The target is the chloroplastic ATP synthase epsilon chain from Prototheca.

Target sequence: MIIMTIIIKILTLSGFFYQNKAKKIILPTTTGYISILENYTSFMTALDIGILSIFSEEEIYSYIIFGGFAIIKQNNVNILTNIVEVSNKLDISQYNLEFQKAKSILESAETEKQRINAIFQYKLAKARYESIQK

Starting minibinder: SRNQRQLLKNFIQYAKFQERLKNSKHPKAPAVLKALEAALKEFMDEVEYYQSPEAGLSEEERKQKIREALEKFIRKMDELEEGFDNS

Predicted starting complex, target first:
């Protein structure tokens, strides 16, 4: 059967490899989340810390990624990221605590260096917490 | 970690420079943008190859080749940005 689908490949710098077919992919770009469907225009973008969502025919896979790059071309989505993390629902209370702490630290940051560090930790903690709310 | 933050800074550097080039009226901006995107494509192609069975690399060789490819990409991006800023 010829299905107009997206082929997604995910690589990490440490050797993780994932490939699958998808109907839709949601990317955490530096300017926001975007949805990639079949026949999306070709482009290249950097990725932020966030949730990479892959809508296969039967399941939705969610991965926390720690930034990266994506190249979209001819129904192929090639992602290079540093770390891929899968959330564990047993950690929900810890993720919530870490998210609230990171939010508080960001709100109280006084210097540019403190703010930069706090934003990184906030984005990561937020992604972990949100990944288990689905 | 500190290494994860440094890599994220490099990803953000690419995004900010790409946006600057897309929005620039400088006559060299389109050529620089093409070179930047070509450098990223080359880097991602290299990583995919080095991690493939066809490369025939050991785990240590693969890590070293990927590190070298990353350093090369960062150097190309820095050179393009410096050259654009000086033009």
């Amino acid at each position: 059967m010829i299905i107009m689908t997206i082929i997604i490949k995910i690589l990490t710098l440490s050797g993780f490899f994932y490939q699958n077919k998808a109907k839709k992919i949601i990317l955490p770009t530096t300017t926001g989340y975007i949805s990639i469907l079949e026949n999306y225009t070709s482009f290249m973008t950097a990725l932020d810390i966030g949730i990479l969502s892959i809508f296969s025919e039967e399941e939705i896979y969610s991965y926390i990624i720690f930034g990266g790059f994506a190249i979209i071309k001819q129904n192929n989505v090639n992602i290079l990221t540093n770390i891929v993390e899968v959330s564990n629902k047993l950690d929900i209370s810890q993720y919530n605590l870490e998210f609230q702490k990171a939010k508080s630290i960001l709100e109280s940051a006084e210097t540019e260096k403190q703010r930069i560090n706090a934003i990184f930790q906030y984005k990561l903690a937020k992604a972990r917490y949100e990944s288990i709310q689905k | 970690s500190r290494n994860q933050r440094q890599l994220l800074k490099n990803f953000i550097q690419y995004a900010k420079f790409q946006e600057r080039l897309k929005n620039s009226k400088h006559p060299k901006a389109p050529a620089v943008l093409k070179a930047l995107e070509a450098a990223l494509k080359e880097f991602m192609d290299e990583v995919e190859y080095y991690q493939s069975p066809e490369a025939g690399l050991s785990e240590e060789e693969r890590k070293q080749k990927i590190r070298e490819a990353l350093e090369k990409f960062i150097r190309k991006m820095d050179e393009l940005e410096e050259g654009f800023d000086n033009s």

Every structure and binding outcome below is computed rather than measured.

## Round 1: L8R

In predicted binding to the target, L8R makes the binder inferior to the starting design. L8, on the binder's first helix, rests against target I49 and F120. Arginine keeps F120 but gives up I49, and although binder Q4 gains a backbone hydrogen bond with target N82, binder A15 and L40 lose contact with target T30 and M44, respectively. A long, charged side chain probably fits this largely hydrophobic spot less well. The starting design remains the baseline.

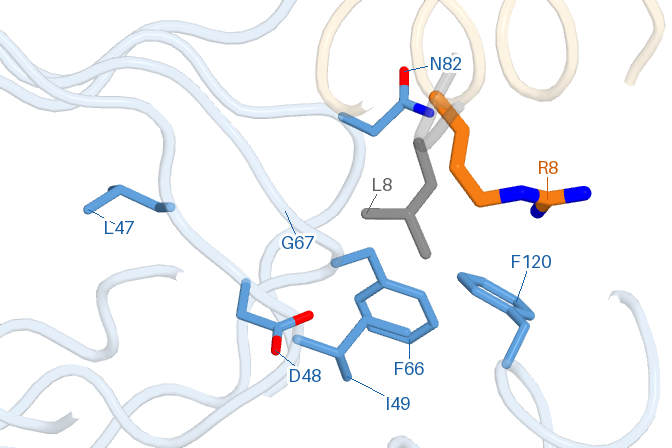
L8R near target I49 and F120, with the old side chain in gray, the new one in orange and target residues in blue. Each close-up shows one of several predicted models, with close polar atoms joined by dashes; the text counts only contacts that most of the models share.

## Round 2: R5M and F11L

This round tests R5M and F11L, and predicted binding worsens sharply. Both sit on the first helix, where R5 only grazes target N117 while F11 lies across target G67, G68 and F69. The variant cannot be placed reliably on the target, so there are no new contacts to read. Glycines leave the backbone exposed to a flat ring, which leucine may cover poorly, but R5M could also contribute. Neither is kept.

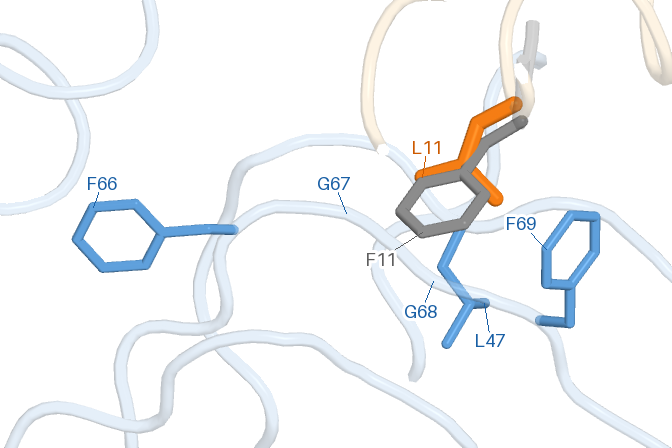
F11L beside target G67, G68 and F69.

## Round 3: F11Y

It would seem that F11Y leaves predicted affinity much higher. Tyrosine covers the same target residues as phenylalanine, G67, G68 and F69, so the contacts do not explain the gain. It preserves the flat ring and adds a hydroxyl that might suit polar groups nearby, though no new hydrogen bond appears in this model. The substitution is made alone and earns the credit. Y11 enters the baseline.

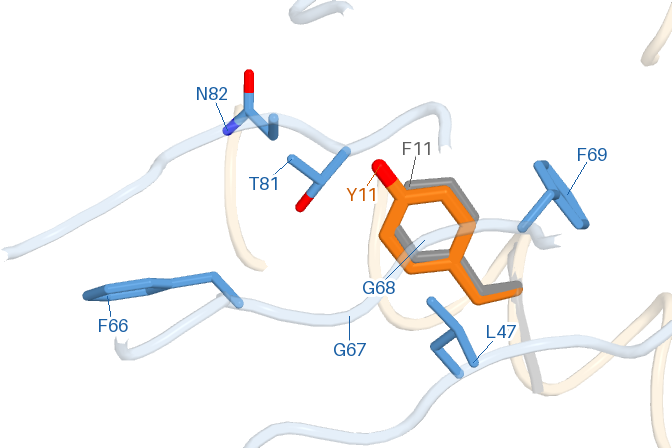
F11Y against target G67, G68 and F69, with T81 and N82 nearby.

## Round 4: Y14F and F43Y

Together, Y14F and F43Y are predicted to make the binder superior to the baseline. Position 14, on the first helix, loses its hydroxyl and stays against target F69. Position 43, on the second helix, gains a hydroxyl and now touches target F69 as well as L80. Binder V47 also picks up target L13. Fuller packing over these hydrophobic residues may account for the improvement, but the two substitutions cannot be separated. Both are carried forward.

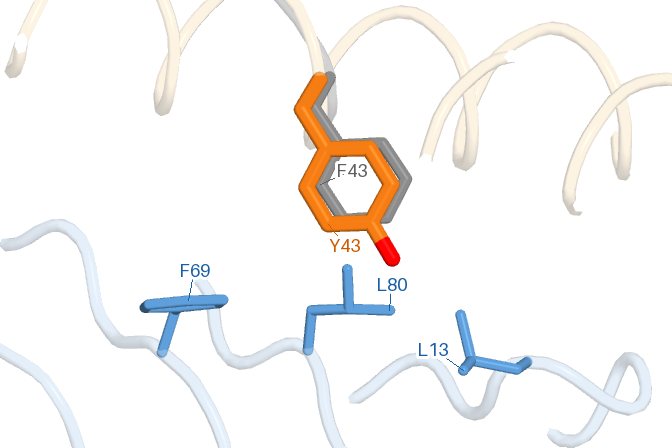
F43Y with target L13, F69 and L80.

## Round 5: L40Y and I66L

Next come L40Y and I66L, with which modelled binding worsens greatly. In the baseline, L40 on the second helix contacts target M44 and F69, while I66 on the third just brushes target L13. No dependable complex emerges for the variant. Tyrosine may be too bulky for the space leucine fills, or the altered branching at position 66 may disturb the binder's own helix packing. The baseline stands.

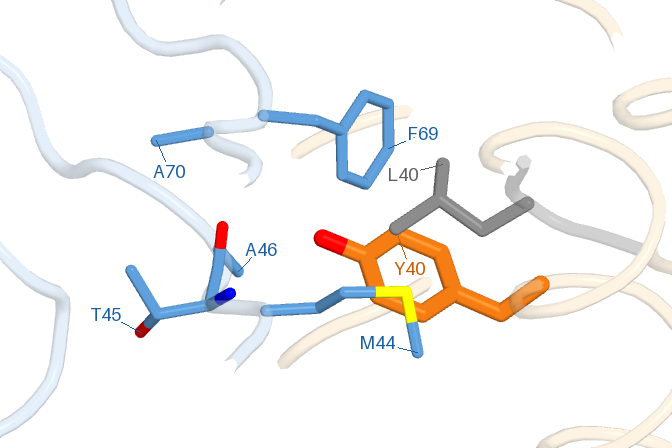
L40Y near target M44 and F69.

## Round 6: M44L and E48P

M44L with E48P appears to leave computed affinity far lower. Both alter the second helix. The binder's M44 spreads over target I71, N78, I79 and L80, and its E48 forms a salt bridge with target K9 while touching target L11. The variant's position on the target is uncertain. Proline removes the charge and, lacking a backbone NH, tends to disrupt the middle of a helix; leucine also has less reach than methionine. Either could be responsible, and both are discarded.

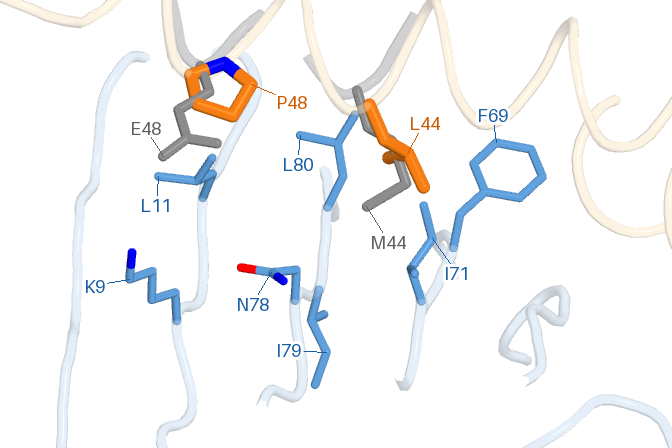
M44L and E48P facing target K9, L11, I71, N78, I79 and L80.

## Round 7: F73R

As modelled, F73R makes the binder far inferior to the baseline. F73 reaches from the third helix to target F69, whereas arginine finds no consistent partner on the target. Binder Y43 also loses target F69, and binder V47 loses target L13. These wider losses suggest that the ring supports a hydrophobic cluster around target F69, which a charged side chain cannot hold together. F73 stays.

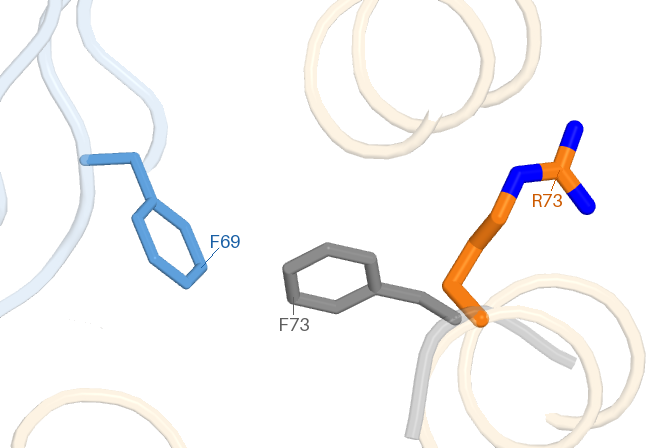
F73R beside target F69.

## Round 8: L8M and K41R

The substitutions here are L8M and K41R, and predicted binding holds. Methionine, another hydrophobic side chain, keeps leucine's contacts with target I49 and F120. On the second helix, R41 retains lysine's contact with target I71 and adds target M44, but brings its positive charge close to target K73. Extra packing and repulsion may offset each other, or both may matter little. The baseline is unchanged.

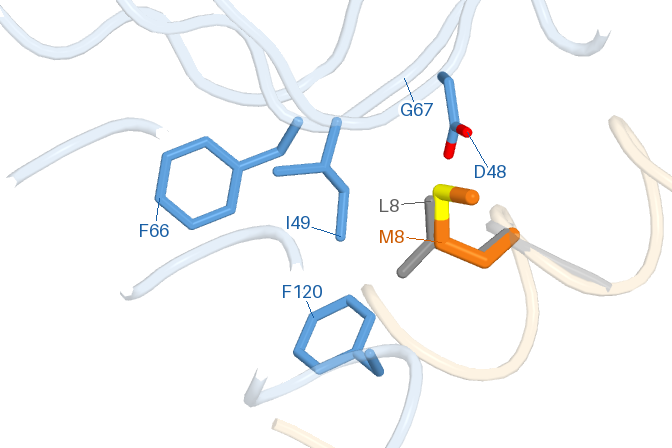
L8M against target I49 and F120.

## Round 9: Q51E

Q51E seems to leave predicted affinity about where it was. Q51, on the second helix, hydrogen-bonds to the backbone of target T12 and touches target G15. Glutamate still touches G15 and moves its hydrogen bond to that residue's backbone, while binder R62 gains one to the backbone of target L13. This stretch of the target apparently accepts more than one polar arrangement. Q51 is retained.

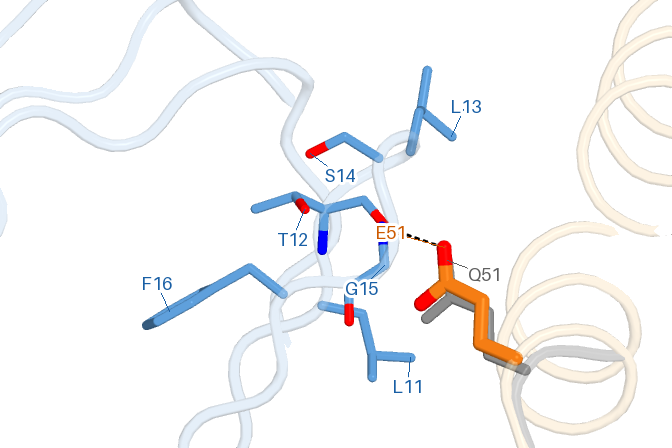
Q51E along target T12, L13, S14 and G15.

## Round 10: Y11N and Q18V

For binding the target, Y11N and Q18V are predicted to make the design far inferior to the baseline. Asparagine trades the ring's packing on target G67, G68 and F69 for a hydrogen bond to the G68 backbone. Farther along the first helix, valine replaces glutamine's hydrogen bond to the target M44 backbone with packing against target M44 and F69.

The binder shifts. Its E19 and K22 gain hydrogen bonds to the backbone of target A46 and M44, but its Q4, L7 and L8 lose their packing on target F66, N82 and I49, respectively. The new polar contacts seem a poor exchange for the lost packing, though neither substitution is isolated. Both are dropped.

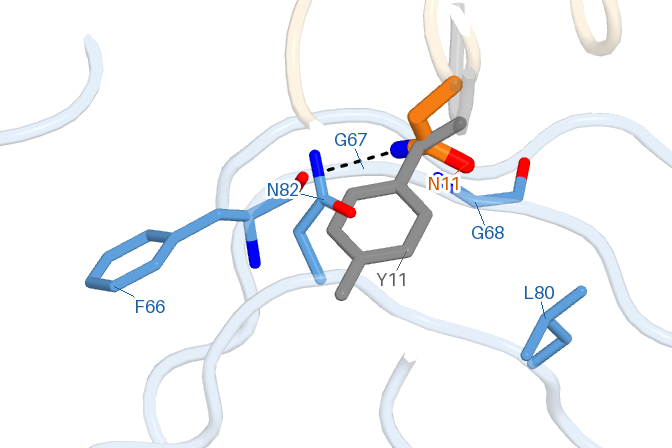
Y11N near target G67, G68 and N82, with the old binder laid onto the new pose.

## Round 11: V47K

The change in this round is V47K, and computed binding worsens severely. V47, on the second helix, sits against target L13 and L80. With lysine, the prediction settles on no trustworthy arrangement. The likely cause is a long, charged side chain forced between two leucines, where a compact hydrophobic one fits. V47 stays.

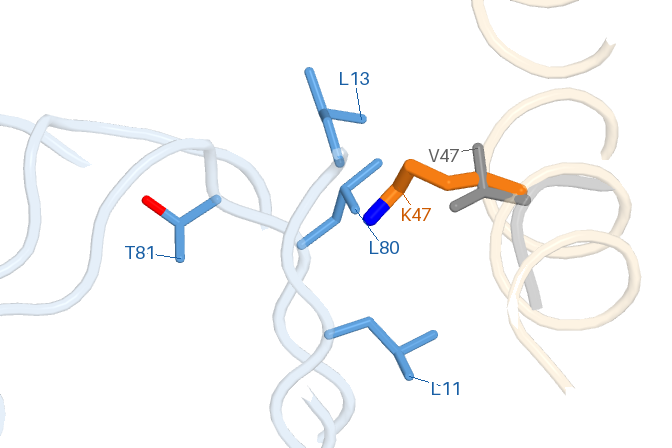
V47K near target L13 and L80, with the variant laid onto the earlier design's pose.

## Round 12: L8Y and K41E

It would seem that L8Y and K41E leave modelled affinity essentially unchanged. Tyrosine keeps the packing on target I49 and F120 and adds hydrogen bonds to target D48 and K123. E41 keeps target I71, adds target M44 and forms a salt bridge with target K73. Binder R5 also gains target N117 and F120, and binder K9 reaches target I116.

These additions bring no clear benefit, perhaps because exposed polar groups are already well satisfied by water. With arginine and glutamate each tolerated in a pair, charge at position 41 looks unimportant. The baseline stands.

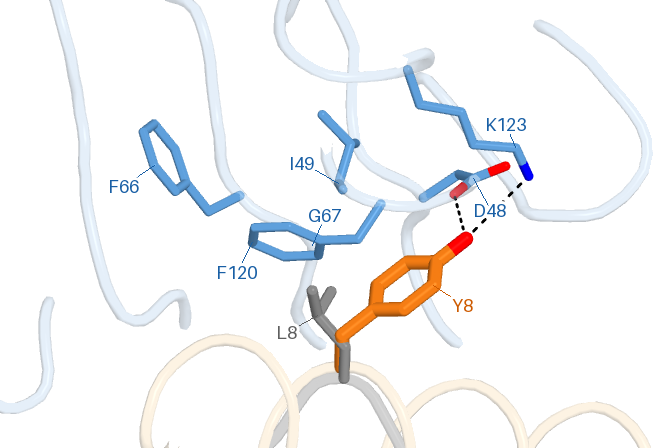
L8Y among target D48, I49, F120 and K123.

## Round 13: Q4P and L8H

In terms of predicted binding, Q4P and L8H make the binder superior to the baseline. Proline gives up glutamine's hydrogen bonds to target N82 and the F66 backbone, along with its packing on F66, but stays against target I83 and F120. Histidine preserves leucine's contacts with target I49 and F120 and adds a hydrogen bond to target D48. Elsewhere, binder Y11 now touches and hydrogen-bonds to target N82, binder R5 gains target F120, and binder V47 loses target L13.

Proline is easily accommodated at the start of a helix and may stiffen this one. Histidine suits a hydrophobic patch with a polar rim, but Y8 also reached D48 without an overall gain, so that bond alone is a doubtful explanation. The credit belongs to the pair, and both join the baseline.

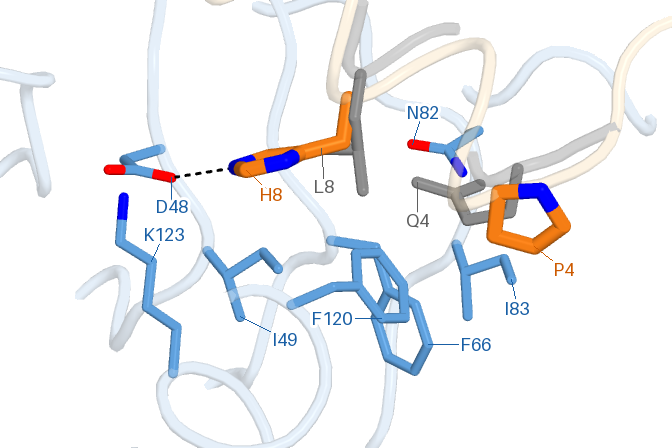
Q4P and L8H with target D48, I49, N82, I83 and F120.

## Round 14: Y11T and Q51N

This round brings Y11T and Q51N, and predicted binding worsens markedly. Threonine still touches target G68 and F69 but loses G67 and N82, including the hydrogen bond. Asparagine reproduces glutamine's contacts with target T12 and G15. Binder P4 and L7 gain target F66 and T81, while binder I12 and Y43 lose target T30 and F69, respectively. Since position 51 keeps its interactions, the missing ring is the likelier cause, though it is not tested alone. Neither is kept.

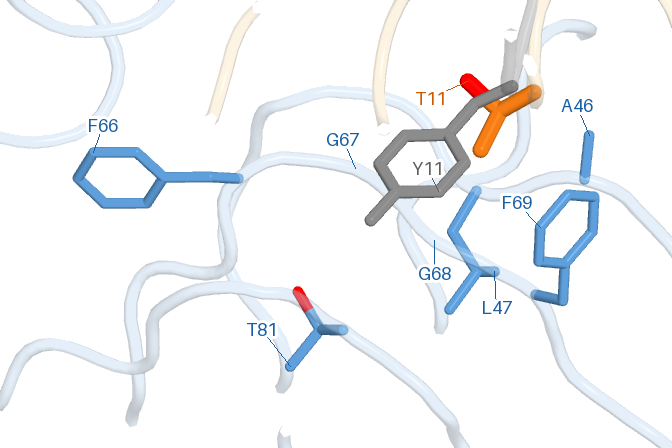
Y11T beside target G67, G68 and F69.

## Round 15: E37I and Q51I

E37I and Q51I appear to leave computed affinity roughly where it was. On the second helix, I37 touches target M44 just as glutamate did. I51 loses the hydrogen bond to the target T12 backbone, keeps target G15 and adds target L11 and F16. Binder K41 switches from target I71 to target M44. Hydrophobic packing may compensate for the lost bond, which fits the tolerance of position 51 in round 9. The baseline is unchanged.

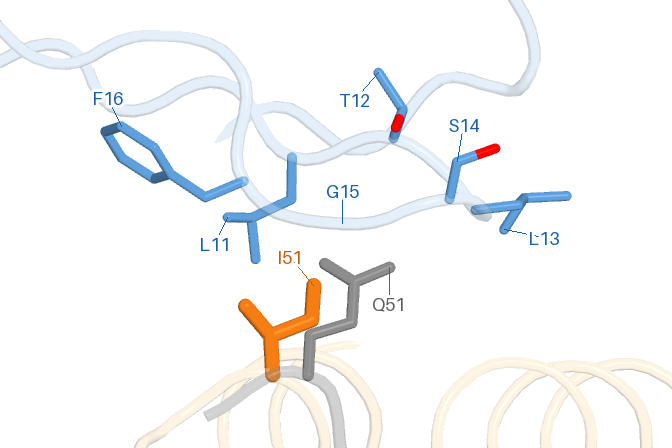
Q51I near target L11, G15 and F16.

## Round 16: Y11L and A15V

According to the prediction, Y11L and A15V make the binder far inferior to the baseline. Leucine keeps target G67, G68 and F69 and adds A46, but loses both the packing and the hydrogen bond with N82. One helical turn away, V15 touches target A46 where alanine touched T30. Binder H8 loses target D48 and I49, and binder R5 loses target F120. Removing the ring, enlarging position 15, or both may unseat the first helix. Both are discarded.

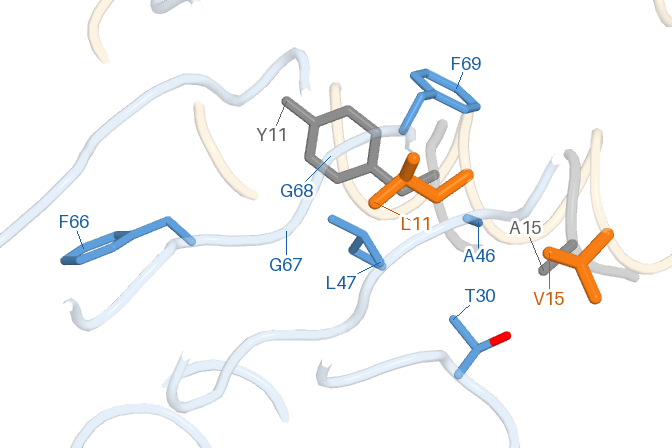
Y11L and A15V with target T30, A46, G67, G68 and F69.

## The resulting design

The best design is that of round 13, carrying Q4P, L8H, F11Y, Y14F and F43Y. It is predicted to bind far better than the starting design, and its interface is modelled with confidence.

Final sequence: SRNPRQLHKNYIQFAKFQERLKNSKHPKAPAVLKALEAALKEYMDEVEYYQSPEAGLSEEERKQKIREALEKFIRKMDELEEGFDNS

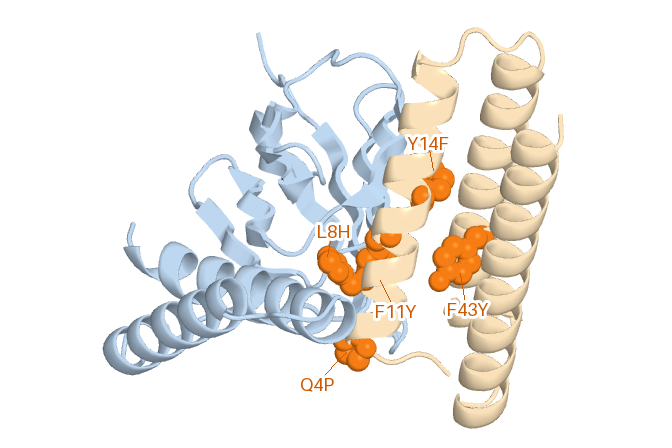
The whole final complex, with the target in pale blue, the binder in pale orange and side chains that differ from the start as orange spheres.

## What the target wants

The predictions favor a hydrophobic cluster around target F69 and L80, supplied by binder Y11, F14, L40, Y43, M44, V47 and F73. The clearest preference is for tyrosine at binder position 11, lying over target G67, G68 and F69 and, in the final model, hydrogen-bonding to N82. Every variant without a ring there fares far worse, although each carries a second substitution.

At binder position 8, the models favor an uncharged side chain that covers both target I49 and F120, with histidine alongside P4 the best combination tried. The final model also includes binder E48's salt bridge with target K9 and binder Q18's hydrogen bond to the target M44 backbone, neither tested alone. Binder positions 37, 41 and 51 appear permissive, and added contacts there bring no clear predicted gain.

The predictions argue against positive charge at binder positions 8, 47 and 73, where it replaces hydrophobic packing. On the weaker evidence of paired substitutions, they also discourage a bulky ring at position 40 and proline within the second helix.